Interviewer: The surface in question is a patch of helices and loops on a CBS domain-containing protein from Gammaproteobacteria, and a nanobody covers it. Numbering runs sequentially along each chain.

The target: MKTLTYVSTKSVNDLTWPTTYDNTNIYSSALSVLTDFQTAGPRVIESNTRADELVQLMKKEHVRMKIVVDTHNHFVGVISLEDLSEDVFIKQVAEGYKRSELMVADLMRPKETLLALSYTSLKNSDIESLLYSQRENTLQHLLVIDEGTKTIRGLISSNDIVRQLRLDVDVAFSSFEHTYHSAILGQKFQSRSLKVA

The starting binder: QVQLVESGGGVVQPGRSLRLSCAASGFLVAVYAMGWYRQAPGKQRELVAYIFGYTGKTRYADSVKGRFTISRDNSKNTMYLQMNSLKPEDTAVYYCARLVLARDLVLYWGQGTQVTVSS

The two are predicted to dock like this:
Amino acid sequence: MKTLTYVSTKSVNDLTWPTTYDNTNIYSSALSVLTDFQTAGPRVIESNTRADELVQLMKKEHVRMKIVVDTHNHFVGVISLEDLSEDVFIKQVAEGYKRSELMVADLMRPKETLLALSYTSLKNSDIESLLYSQRENTLQHLLVIDEGTKTIRGLISSNDIVRQLRLDVDVAFSSFEHTYHSAILGQKFQSRSLKVA
Amino acid sequence: QVQLVESGGGVVQPGRSLRLSCAASGFLVAVYAMGWYRQAPGKQRELVAYIFGYTGKTRYADSVKGRFTISRDNSKNTMYLQMNSLKPEDTAVYYCARLVLARDLVLYWGQGTQVTVSS
């Protein structure tokens, strides 16, 4: 007979925390900032979802990006809060469409327009190299492909890099370009701050 | 692997009709916005009509509104352009296209089909 027993907590003072450490820096492995879908599955939305409803859902969930799938659960693109900005809706309404007529498929970034990093490349890189490669990327998310399985393996969020490097930037607006300037050029500027102009 | 193959072009007299077809492969026409463009000699390529993916809503250039109808048959994975009351100024090479509506971008073009309206 299996018996579950209680123990008193009166003398217990400590909590268990994740083994992840708060010492990430620009020389840390680029994998340290990967959201790996093998560990935490992708956040998905179907392409036939109303875009105006998705905006509200993403804000309520505090999610800035969704992977778009078709009715057969196949990857077809990505959609972010930037893609669902009021300016995008205003443009379409000016062209004679109701906001309620726009679907995720109409506003998403379709997979044919996307580039991704390879998982193998990422595994062999650090955050500094990652940020340098993305120094002109105005987006907040980057896909990672496992070429061996031909699957979307994960994503990298510039907001996650900001958090892990403890950068003083507004997480809601950080892009890879902005993160590069803060993390890489700001470190150079802070070193040069002893210099008189 | 994505292909768009137009057919149905030809030479017709003013006032007559033609129906263009665009057979698609490598993707489902029901998912993506698609459209017809045309290019007259010496002119830039211009949008004629497009159809939204899931909703099937349509939009037309002012020059063809009321005369042209875009449609699709999802079971045949084919888009159509019904062109009625054709005028000489409709003479052009007609291209089908798969669009990214919010980005004002054409991802794939067909090879085109000639439509000539002359007496």

What are the comparisons based on?

Designer: Every structure and binding outcome here is computed rather than measured. Initially, the binder's CDR2 loop lies against target S47, N48, Y97 and E101, while CDR3 covers target L107 and P110 and forms salt bridges with target D83 and E112.

Interviewer: How does the binder mutant G53→R stack up against the start?

Designer: Behind it in predicted binding, so the start remains the current lead. G53, in CDR2, only grazes target D106. Arginine might seem suited to that aspartate, but the mutant cannot be placed reliably, perhaps for lack of room.

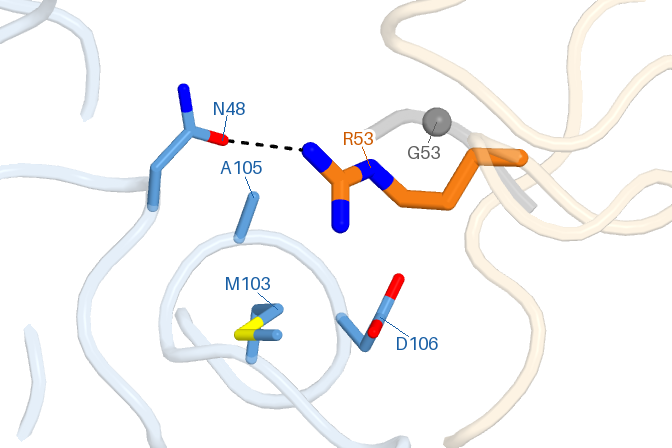
G53→R is shown with the old residue gray, the new one orange, and target N48, M103, A105 and D106 blue. Throughout, dashed lines are the polar contacts of just the one model drawn; some don't hold up in repeat predictions, and the text doesn't count them.

Interviewer: How does A102→Q affect the favourability of binding?

Designer: It is predicted to go down, and alanine stays. This CDR3 residue rests against target L107. With glutamine the binding arrangement is uncertain, possibly because a longer, polar side chain fits that hydrophobic spot poorly.

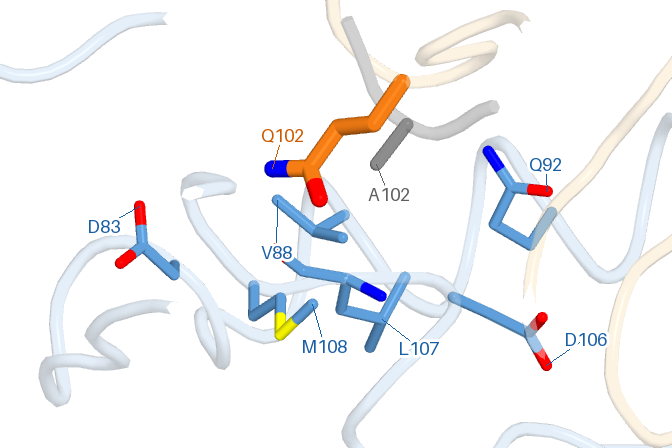
A102→Q is shown near target D106, L107 and M108.

Interviewer: Does L28→I + G53→P + K57→I give the target a stronger partner?

Designer: Yes, a stronger predicted partner, which becomes the current lead. In CDR1, I28 meets target H72, where leucine had no lasting contact. In CDR2, P53 sits against target A105 and D106, and I57 still touches target E101, whose salt bridge passes from binder K57 to R59. Proline may stiffen the loop, but the three edits arrive together, so none can take the credit alone.

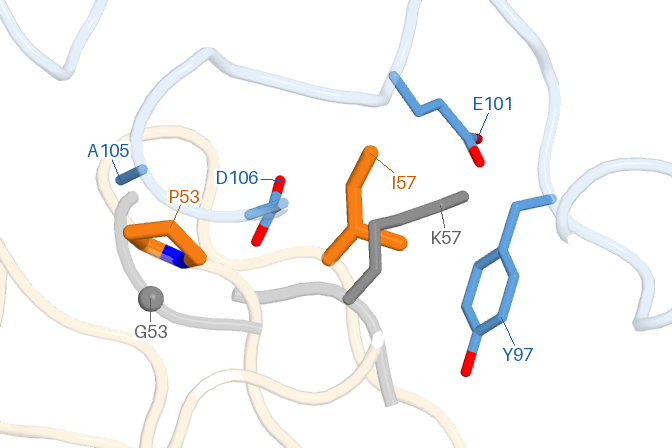
K57→I + G53→P are shown with target Y97, E101, A105 and D106.

Interviewer: Explain what F52→R does to binding.

Designer: It enhances modelled binding and is carried forward. Phenylalanine in this CDR2 position leans on target Y97 and D106. Arginine keeps the Y97 contact, forms a salt bridge with D106 and hydrogen-bonds to the backbone of target E101. A long, positive side chain appears to suit an aromatic ring with an acid beside it.

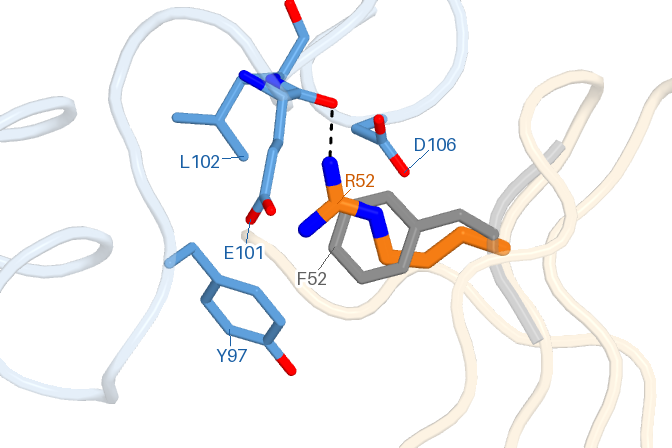
F52→R is shown with target Y97, E101 and D106.

Interviewer: Where does Y54→N stand against the current lead?

Designer: Far behind in the predictions. The CDR2 tyrosine hydrogen-bonds to target S47 and also lies against N48, T71 and A105. Asparagine touches only target N48 and M103, and binder neighbours P53 and T55 lose contacts too. It is probably too short to replace the ring.

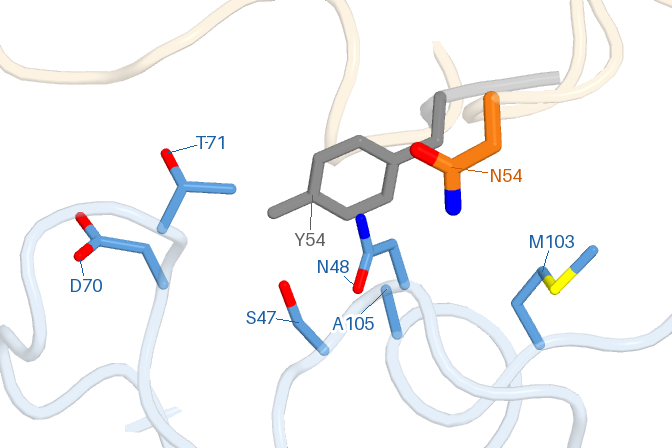
Y54→N is shown among target S47, N48, T71, M103 and A105.

Interviewer: What happens to the favourability of binding with R59→Y?

Designer: It is essentially unaffected, as computed, and R59 stays. This CDR2 arginine touches target Y97 and hydrogen-bonds to the backbone of target G96. Tyrosine holds neither contact, which suggests that they contribute little.

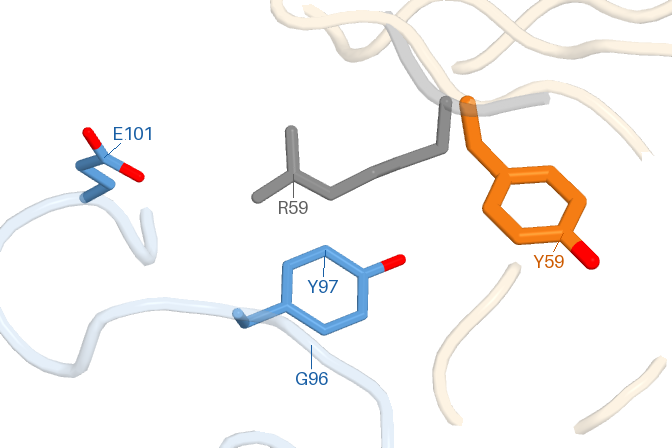
R59→Y is shown beside target G96, Y97 and E101.

Interviewer: Would R52→I make a stronger partner?

Designer: No, a far weaker one is predicted. Isoleucine cannot supply arginine's salt bridge to target D106 or its hydrogen bond to target E101. That may be the cause, though there is no dependable structure to inspect.

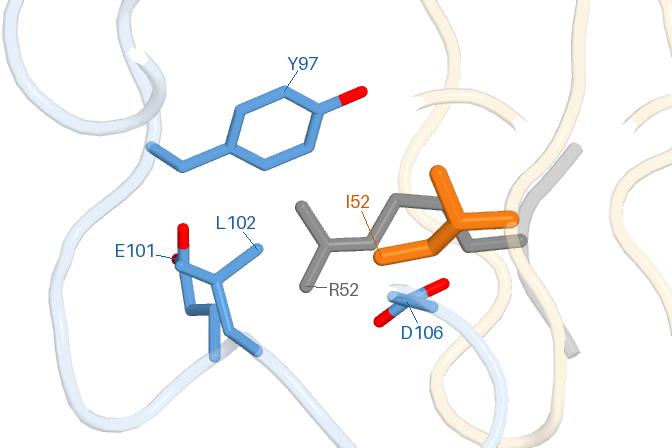
R52→I is shown with target Y97, E101 and D106.

Interviewer: What does Y54→L do to binding?

Designer: It greatly impairs predicted binding. Leucine still touches target S47, N48 and A105, but loses target T71 and the hydrogen bond to S47. Hydrophobic contact alone seems a poor substitute for a flat ring with a polar tip.

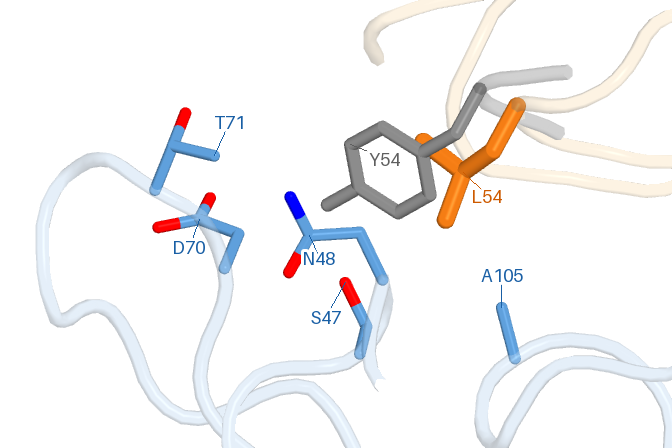
Y54→L is shown among target S47, N48, T71 and A105.

Interviewer: How does V31→I compare with the current lead?

Designer: Roughly level in modelled binding, so valine stays. Either CDR1 side chain rests on target D70, and the extra carbon brings no apparent benefit.

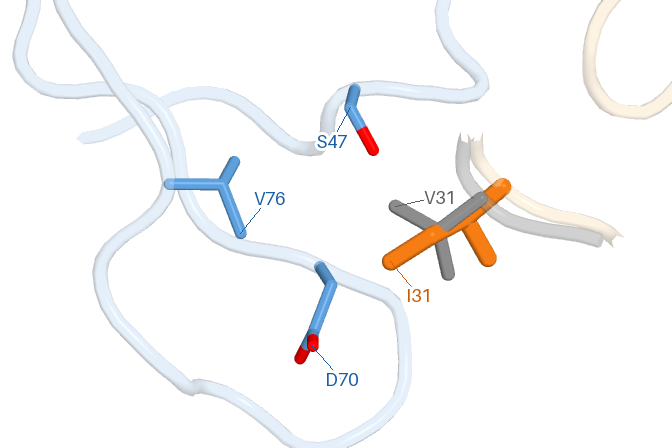
V31→I is shown near target S47, D70 and V76.

Interviewer: How does the favourability of binding respond to Y54→G?

Designer: It is expected to fall sharply. Glycine keeps none of tyrosine's contacts around target S47, while binder Y50 and T55 lose their packing against target Y97 and M103, respectively. Removing the side chain may also loosen the loop.

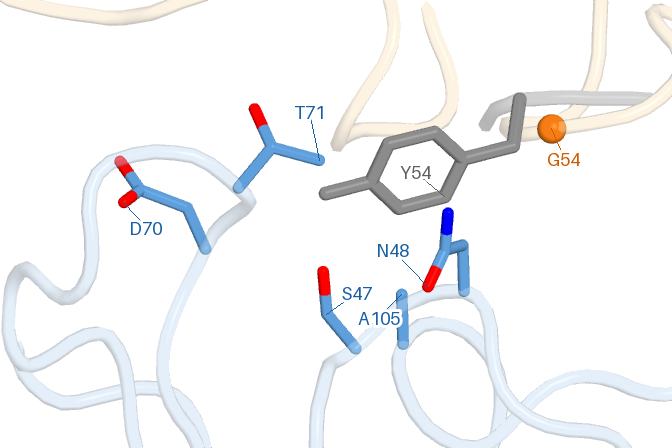
Y54→G is shown with target S47, N48, T71 and A105.

Interviewer: Does the target get a stronger partner from R98→N?

Designer: No, about an equivalent one by prediction, and R98 stays. CDR3 loses its salt bridge to target E112. New contacts may compensate, including a backbone hydrogen bond between binder A102 and target D106, and binder L105 against target P110.

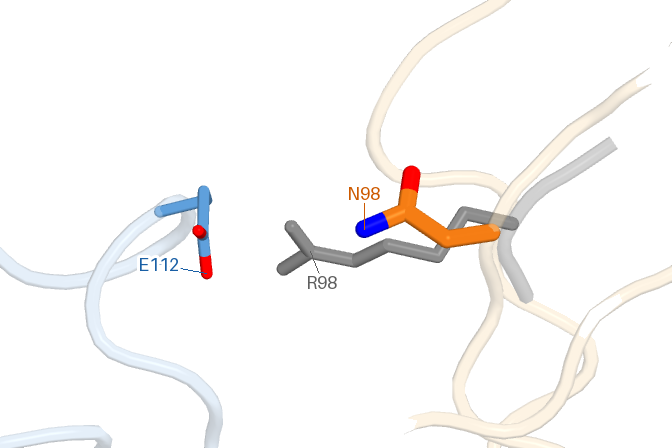
R98→N is shown beside target E112.

Interviewer: Describe the effect of V100→D on binding.

Designer: It greatly enhances predicted binding, and this mutant becomes the current lead. Both side chains sit in CDR3 against target P110, so the local contacts don't explain the gain. Elsewhere, binder R52 adds a hydrogen bond to target Q92 and packing against D106, and binder I57 reaches target Y97, while a few other contacts lapse. The interface may be settling differently.

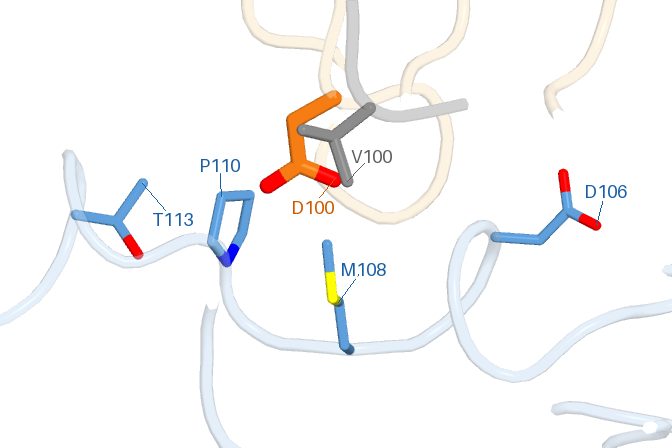
V100→D is shown with target D106, M108, P110 and T113.

Interviewer: How does I28→L stack up?

Designer: About level in computed binding, so I28 stays. Both residues touch target H72 here, suggesting that this contact doesn't depend on where the side chain branches.

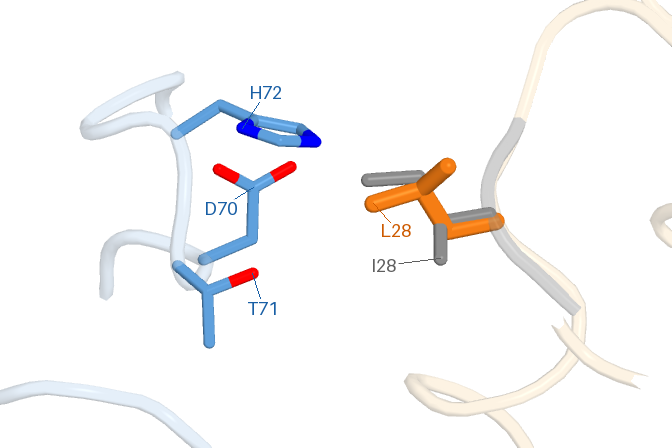
I28→L is shown near target D70, T71 and H72.

Interviewer: How is the favourability of binding affected by R52→V + Y54→N + R59→F?

Designer: It drops steeply in the predictions, and no reliable arrangement emerges. The edits remove the groups that bond to target Q92, Y97, D106 and S47, and replace R59 beside target Y97. Y54→N is damaging alone in an earlier lead, but each edit's share here is unknown.

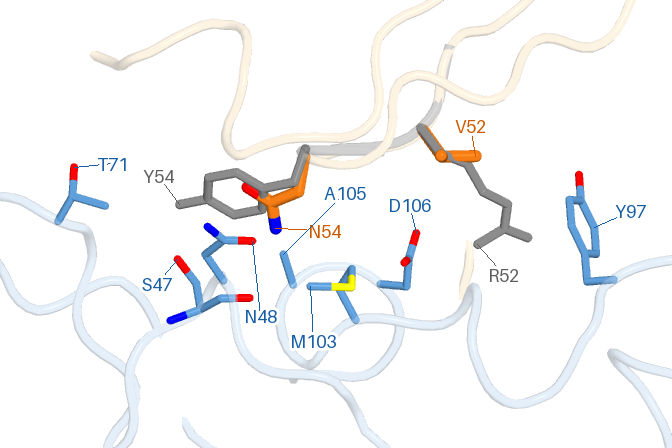
Y54→N + R52→V are laid onto the earlier design's pose, with target S47, N48, Y97 and D106.

Interviewer: Is R52→N + R98→S + R103→F a stronger partner for the target?

Designer: No, it is modelled as far weaker, with no trustworthy placement. These arginines pair with target D106, E112 and D83, respectively, and R103, in CDR3, also hydrogen-bonds to the backbone of target L107 and M108. Losing so much charge pairing is a plausible cause, though no single edit can be blamed.

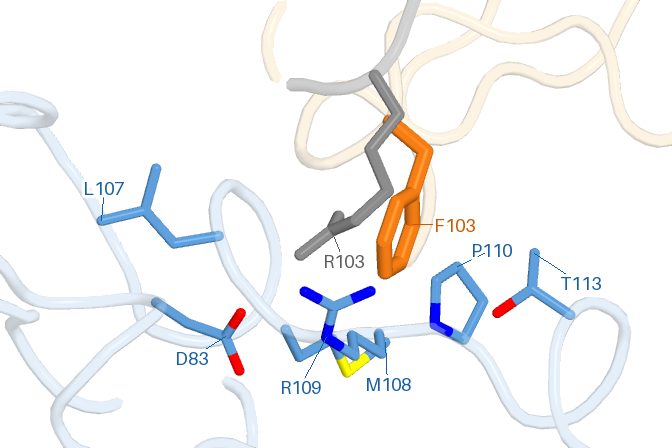
R103→F is laid onto the earlier design's pose, with target D83, L107, M108 and R109.

Interviewer: Explain what Y54→F does.

Designer: It impairs predicted binding, so tyrosine stays. Phenylalanine keeps the packing against target S47, N48 and A105 but lacks the hydroxyl that bonds to S47. The penalty is milder than for the nonaromatic replacements in an earlier lead, suggesting that both ring and hydroxyl matter.

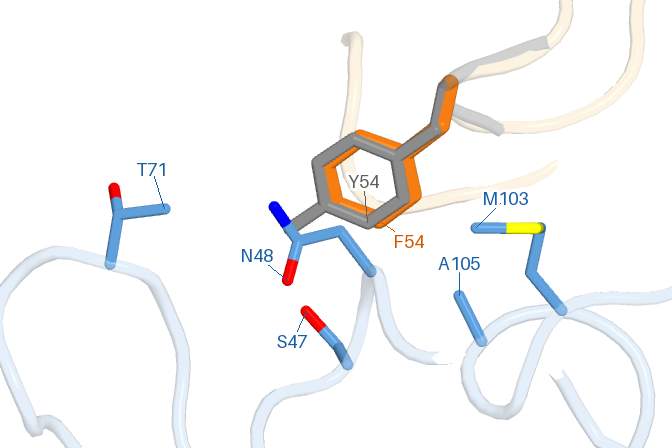
Y54→F is shown among target S47, N48 and A105.

Interviewer: Where does R52→W stand against the current lead?

Designer: Far behind in expected binding, and its position on the target is unresolved. Tryptophan could in principle lie against target Y97, but it offers no charge for target D106 and may be too bulky.

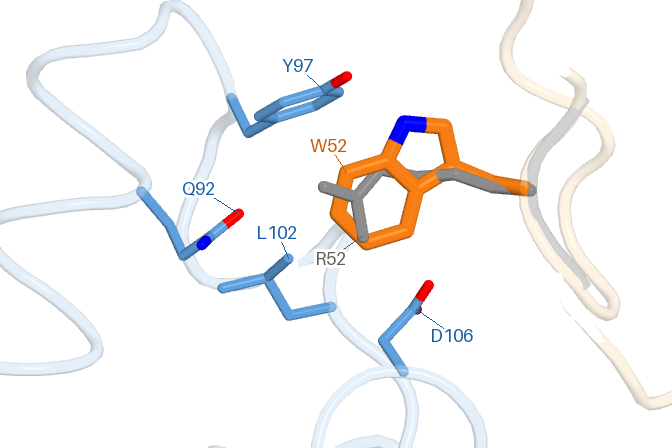
R52→W is laid onto the earlier design's pose, with target Q92, Y97 and D106.

Interviewer: Which design comes out best overall?

Designer: The one carrying L28→I + F52→R + G53→P + K57→I + V100→D. It is predicted to bind far better than the start, with a confidently modelled interface.

Its sequence: QVQLVESGGGVVQPGRSLRLSCAASGFIVAVYAMGWYRQAPGKQRELVAYIRPYTGITRYADSVKGRFTISRDNSKNTMYLQMNSLKPEDTAVYYCARLDLARDLVLYWGQGTQVTVSS

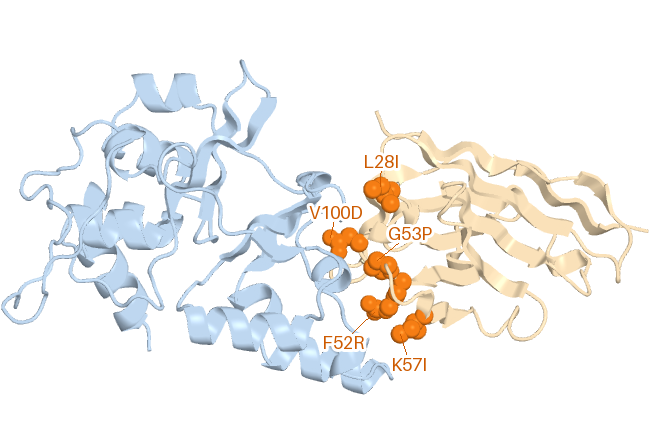
The whole final complex is shown with the target pale blue, the binder pale orange and the side chains that differ from the start as orange spheres.

Interviewer: What does this target want from a binder?

Designer: The predictions favour two CDR2 anchors: arginine at 52, bridging target Q92, Y97 and D106, and tyrosine at 54, with its ring against target N48 and A105 and its hydroxyl at S47. Binder P53 and I57 provide nonpolar packing nearby, though their separate value is unknown.

In CDR3, they favour aspartate over valine at 100, beside target P110, and small alanine over glutamine at 102. Binder R103 pairs with target D83, but is never changed alone. Binder positions 28, 31, 59 and 98 tolerate the single replacements tried.

The predictions argue against arginine at 53, against trading R52 for an uncharged side chain, and against stripping Y54 of its hydroxyl or, above all, its ring.